Fitting a nanobody to a NifU domain

How does a binder cover a patch of oily side chains while satisfying the backbone groups exposed among them? Burying nonpolar surface is generally favorable, but a polar group cut off from water needs a new hydrogen-bond partner. This is the problem posed by a site on the NIF system FeS cluster assembly NifU N-terminal domain-containing protein, from Bacteria candidate phyla.

The target sequence is: MRYSPTLIDHFLNPRNAGLMREPDGVGEDEYAGCGDLARFFLRVREGRAIEVRFQTYGCGPTIAAASVASEIMAGRAVEDLAHVKAEAIERALDGLPDDRKHAADVVAGALRAAARHCLSRRGRDV

The starting binder, a nanobody of 122 residues, is: QVQLQESGGGLVQAGGSLRLSCAASGSLSGSYVVGWYRQAPGKEREFVATIDSKDFIIYADSVKGRFTISRDNAKNTVYLQMNSLKPEDTAVYYCAVRLFGLGSTRRYDDYWGQGTQVTVSS

All structures and binding effects here are model predictions, and experiments might show something different. Residues are numbered sequentially along each chain, without an antibody numbering scheme. Each candidate is made from the running best, initially the starting design, and compared with it.

Before arginine 98 to methionine goes on the order sheet, does it hurt binding?

Result: Yes, predicted binding suffers. Arg98, in the binder's CDR3 loop, hydrogen-bonds to the backbone of target Leu12. Methionine rests against target Pro14 instead, which apparently does not repay the lost bond in this design.

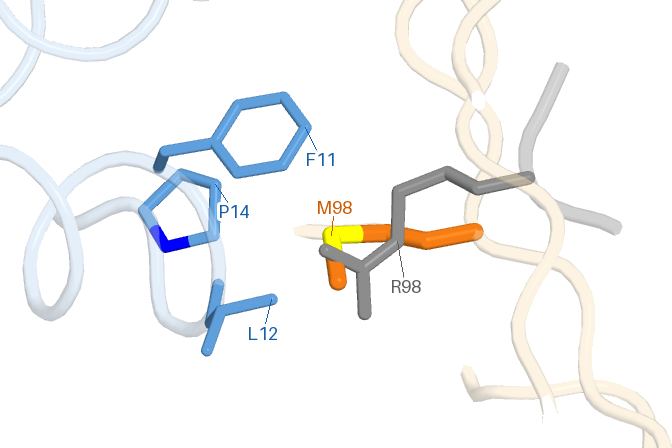
Arginine 98 to methionine, with the old side chain gray, the new one orange, and target Phe11, Leu12 and Pro14 blue. These views use one predicted model apiece and draw its polar contacts as dashes; some don't hold up in repeat predictions, and the text doesn't count them.

Is phenylalanine 56 to isoleucine affinity-enhancing, affinity-reducing or neutral?

Result: Affinity-reducing, in the model. The CDR2 ring lies against target Tyr3, Phe11, Gly60 and Pro61. Isoleucine keeps Pro61 and meets target Cys59 and Arg100, while binder Phe47 reaches target Ile8. Losing the aromatic neighbors probably outweighs these gains.

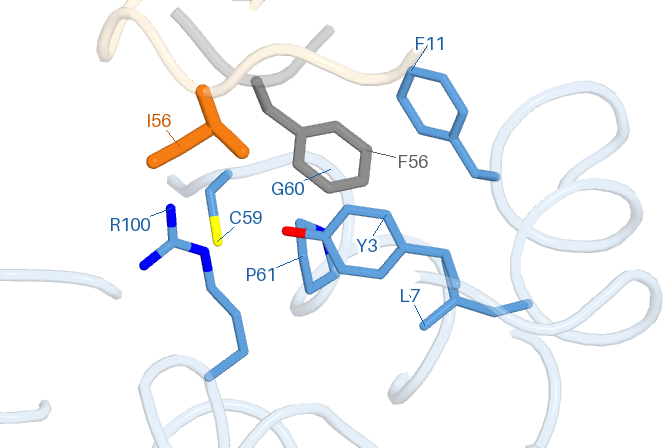
Phenylalanine 56 to isoleucine, with target Tyr3, Phe11, Cys59, Gly60, Pro61 and Arg100.

How does predicted affinity respond to tyrosine 108 to phenylalanine?

Result: It holds about steady. Either ring at this CDR3 position contacts target Pro14, and phenylalanine also touches target Ala17. The hydroxyl seems to matter little in this design, and the change is not kept.

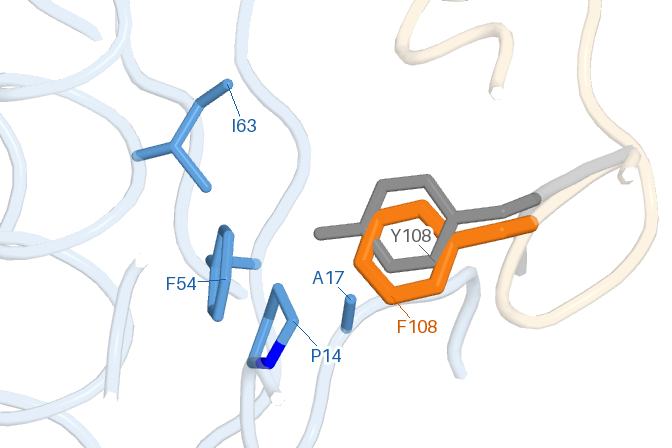
Tyrosine 108 to phenylalanine, with target Pro14, Ala17, Phe54 and Ile63.

Would combining aspartate 52 to serine, isoleucine 58 to glutamine and arginine 98 to tyrosine hurt the binder's grip?

Result: Yes, it is predicted to weaken binding greatly. In the running best, CDR2 Asp52 and CDR3 Arg98 hydrogen-bond to the target backbone at Gly60 and Leu12 respectively, and CDR2 Ile58 sits against target Ile8 and Phe11. The candidate cannot be placed reliably on the target, so its contacts are unknown, and no single change can take the blame.

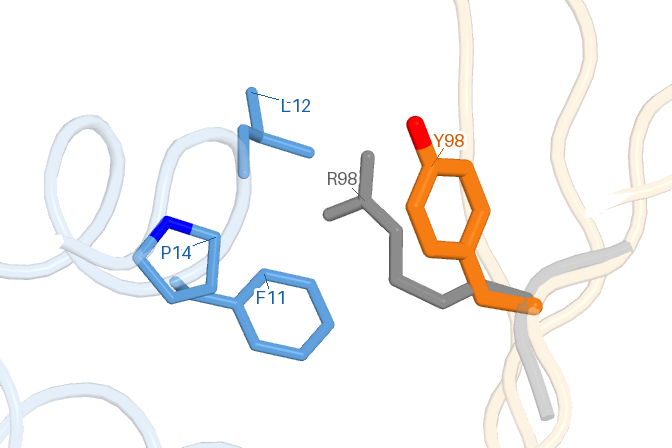
Arginine 98 to tyrosine, laid onto the earlier design's pose, with target Phe11, Leu12 and Pro14.

Before ordering arginine 98 to serine, should we expect it to hurt binding?

Result: Yes, modelled binding suffers. Serine loses the bond to target Leu12 and finds no lasting partner, probably because it is too short. Binder Ser31 and Lys54 also lose their hydrogen bonds to the target backbone at Gly58 and Cys34.

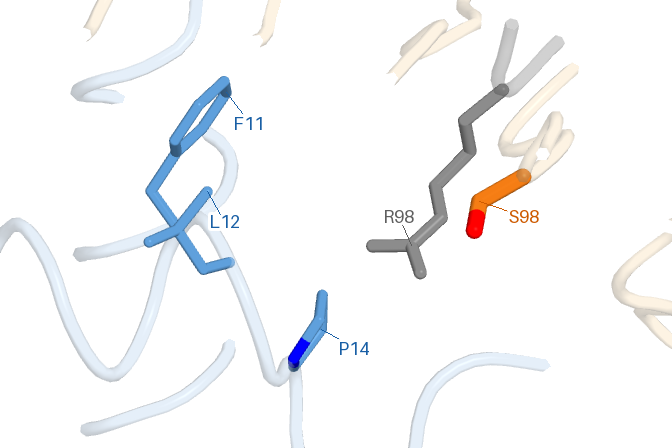
Arginine 98 to serine, with target Phe11, Leu12 and Pro14.

Does leucine 102 to proline count as affinity-enhancing, affinity-reducing or neutral?

Result: It is predicted to be affinity-reducing. Both residues touch target Tyr57 from CDR3, and the backbone of binder Gly101 even gains a hydrogen bond to target Gln55. The contacts do not explain the decline, though proline may restrict the loop unfavorably.

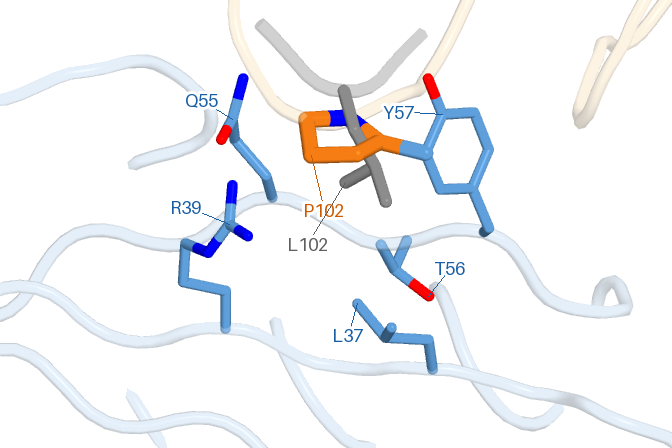
Leucine 102 to proline, with target Gln55, Thr56 and Tyr57.

What happens to predicted affinity with glycine 30 to alanine, lysine 54 to serine and arginine 106 to glycine together?

Result: It rises, and this candidate replaces the starting design as the running best. In CDR2, Lys54 forms a salt bridge with target Asp36 and a hydrogen bond to the backbone of target Cys34. Ser54 trades these for backbone and side-chain hydrogen bonds to target Arg100, while staying against target Cys59.

In CDR1, Ala30 only grazes target Tyr57, as glycine does. In CDR3, Arg106 has no lasting contact, whereas Gly106 brushes target Ala17, Gly18, Leu19 and Arg53. Binder Tyr108 also gains a hydrogen bond to target Thr56. The credit cannot be divided among the three changes.

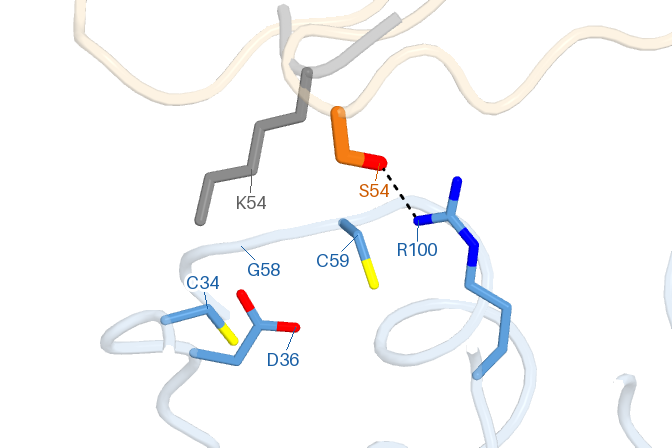
Lysine 54 to serine, with target Cys34, Asp36, Cys59 and Arg100.

Would aspartate 109 to tyrosine loosen the binder's hold?

Result: No, it is predicted to improve it greatly, and it is carried forward. Neither residue at this CDR3 position keeps in contact with the target, but the binder shifts its pose. Its Leu102 gains contact with target Pro14, Ala17 and Phe54. Meanwhile binder Ser31 loses its bond to target Gly58, and binder Val33 and Phe100 leave target Phe11 and Ile63. The benefit appears indirect, perhaps arising from a different loop shape.

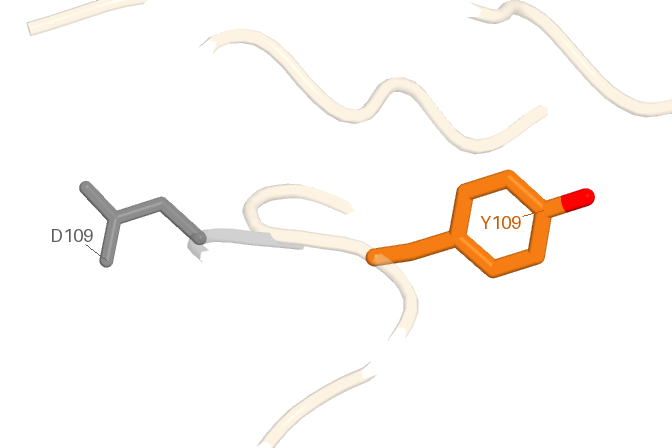
Aspartate 109 to tyrosine, with the old binder laid onto the new pose and no target residue near enough to draw.

Before arginine 98 to methionine is ordered in this running best, does it hurt binding?

Result: No, it helps predicted binding, and it is kept. Here Arg98 has no bond to target Leu12 and only skims target Ile63. Methionine settles against Ile63, a good nonpolar match. Binder Ser31 gains hydrogen bonds to target Tyr57 and Gly58, and binder Val33 returns to target Phe11, although binder Leu102 leaves Ile63. The reversal from the first candidate plausibly arises because arginine no longer has a bond to lose.

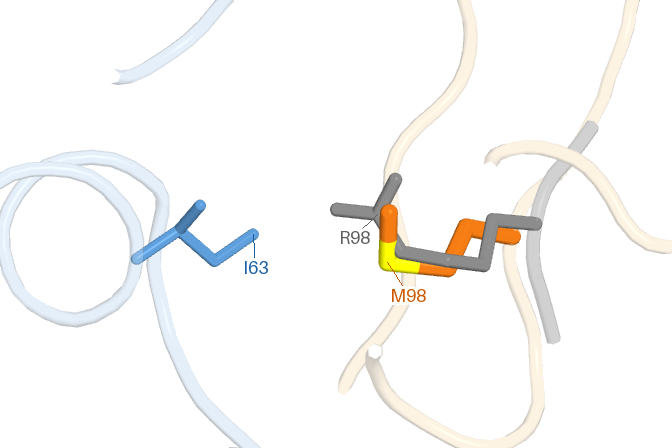
Arginine 98 to methionine, with target Ile63.

Is phenylalanine 56 to valine best classed as affinity-enhancing, affinity-reducing or neutral?

Result: Strongly affinity-reducing, by prediction. The ring spans target Tyr3, Leu7, Phe11, Gly60 and Pro61, of which valine retains only Tyr3 and Pro61. Binder Ser54 also loses a hydrogen bond to target Arg100. Like isoleucine, valine seems too small to cover this surface.

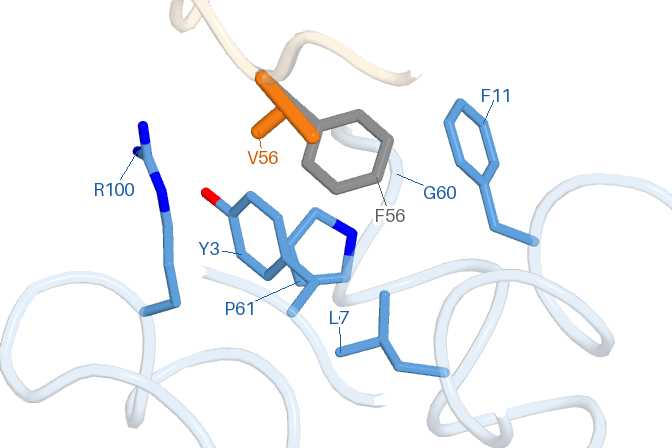
Phenylalanine 56 to valine, with target Tyr3, Leu7, Phe11, Gly60 and Pro61.

How does serine 104 to lysine affect predicted affinity?

Result: It stays about level, so Ser104 remains. This CDR3 serine hydrogen-bonds to target Gln55. Lysine hardly reaches that residue, but the backbone of binder Gly103 bonds to it instead, which may offset the loss.

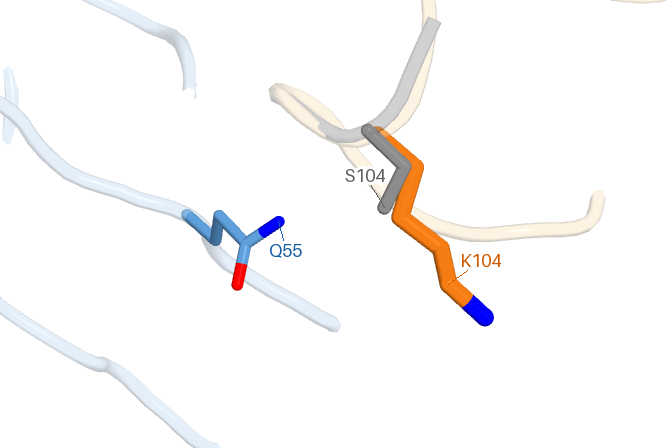
Serine 104 to lysine, with target Gln55.

Would aspartate 52 to isoleucine hurt the binder's grip?

Result: Yes, computed binding is far weaker. Asp52 lies against target Cys59 and hydrogen-bonds to the backbone of target Gly60. Isoleucine's side chain cannot make that bond and contacts target Phe11 instead. Binder Ser31 loses its hold on target Tyr57 and Gly58. Binder Asp55 gains a salt bridge with target Arg100 but also approaches the like charge of target Asp99.

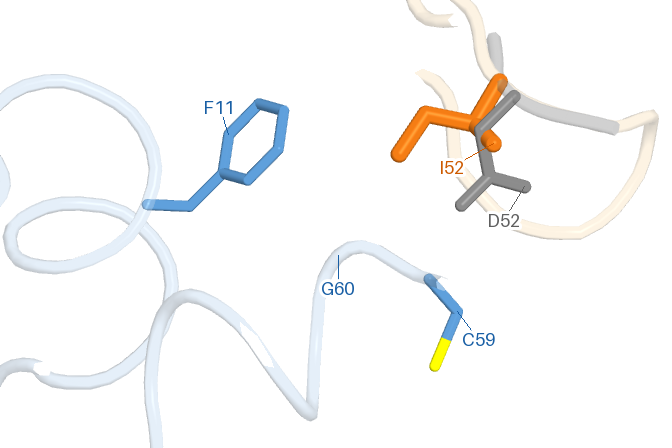
Aspartate 52 to isoleucine, with target Phe11, Cys59 and Gly60.

Before serine 54 to arginine joins an order, does it cost any binding?

Result: No, it is predicted to be essentially neutral, and Ser54 stays. Arginine keeps the backbone hydrogen bond to target Arg100 but loses the side-chain one, gaining contact with target Cys34 and a salt bridge with target Asp36. Binder Ser31 now touches target Gly58 without bonding to it. These exchanges seem to cancel.

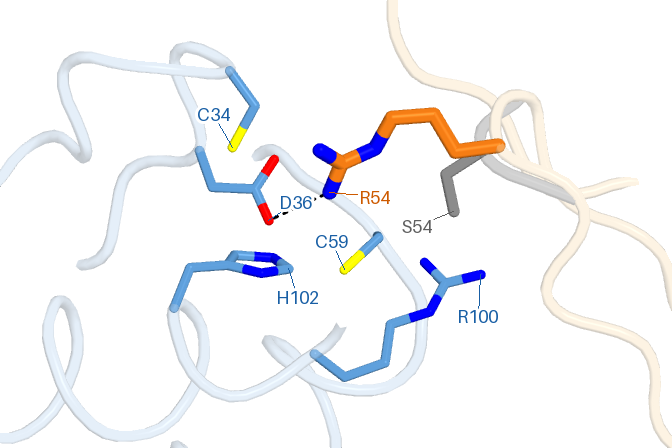
Serine 54 to arginine, with target Cys34, Asp36, Cys59 and Arg100.

On its own, is aspartate 52 to serine affinity-enhancing, affinity-reducing or neutral?

Result: Sharply affinity-reducing, in the model. No trustworthy pose emerges, so serine's contacts cannot be read. Being shorter and uncharged, it may fail to reproduce aspartate's bond to target Gly60. This change could also have contributed to the decline of the earlier triple candidate that contains it.

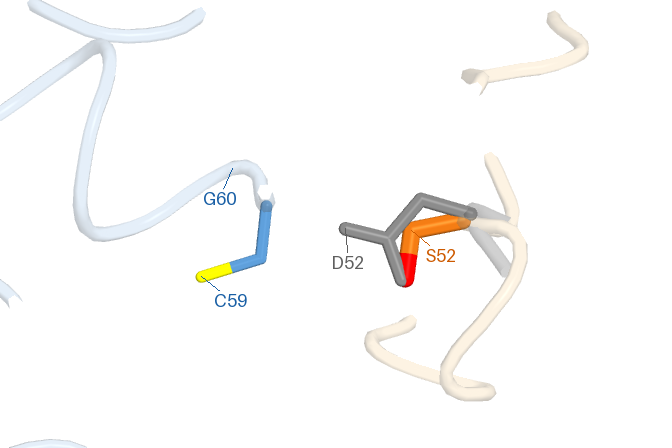
Aspartate 52 to serine, laid onto the earlier design's pose, with target Cys59 and Gly60.

What does phenylalanine 56 to tyrosine do to predicted affinity?

Result: It falls steeply. Phenylalanine nestles among target Tyr3, Leu7, Phe11, Gly60 and Pro61, whereas the tyrosine candidate has no dependable placement. The added hydroxyl may lack room or a polar partner, but there are no contacts to confirm this.

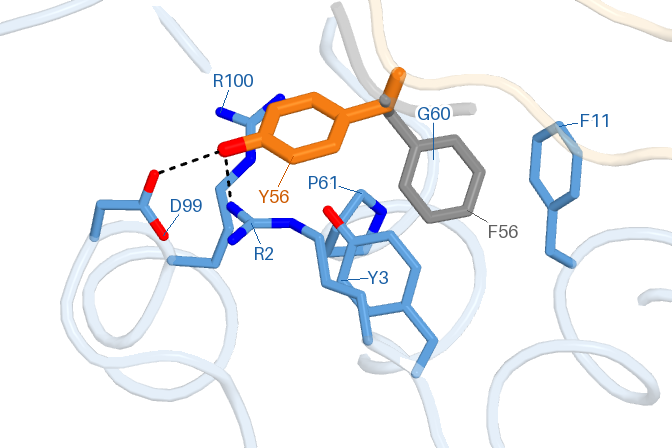
Phenylalanine 56 to tyrosine, with target Tyr3, Phe11, Gly60, Pro61, Asp99 and Arg100.

The best design overall carries glycine 30 to alanine, lysine 54 to serine, arginine 98 to methionine, arginine 106 to glycine and aspartate 109 to tyrosine. It is predicted to bind far better than the start, and its interface is modelled with confidence.

Its sequence is: QVQLQESGGGLVQAGGSLRLSCAASGSLSASYVVGWYRQAPGKEREFVATIDSSDFIIYADSVKGRFTISRDNAKNTVYLQMNSLKPEDTAVYYCAVMLFGLGSTGRYYDYWGQGTQVTVSS

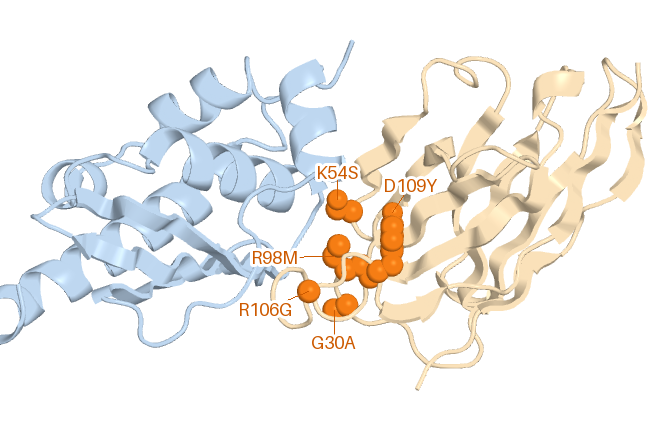
The final complex, with the target pale blue, the binder pale orange and the side chains that differ from the start as orange spheres.

What does this target want from a binder? The predictions most clearly favor two CDR2 residues: Phe56, spread across the patch around target Phe11 and Pro61, and Asp52, bonded to the backbone of target Gly60. In the final pose they also favor nonpolar Met98 against target Ile63. Binder Leu102 covers target Pro14, Ala17 and Phe54 and pairs backbones with target Thr56. Binder Val33, Phe47, Thr50, Ile58 and Tyr108 add packing, while Ser31 and Tyr108 bond to the target backbone.

Tyrosine is favored over aspartate at binder position 109, apparently for an indirect effect, and positions 54 and 104 tolerate either serine or the long basic residue tried in its place. The predictions argue against isoleucine, valine or tyrosine at 56, serine or isoleucine at 52 and, at least in the starting design, proline at 102. They favor replacing Arg98 only once its bond to the target backbone is already gone.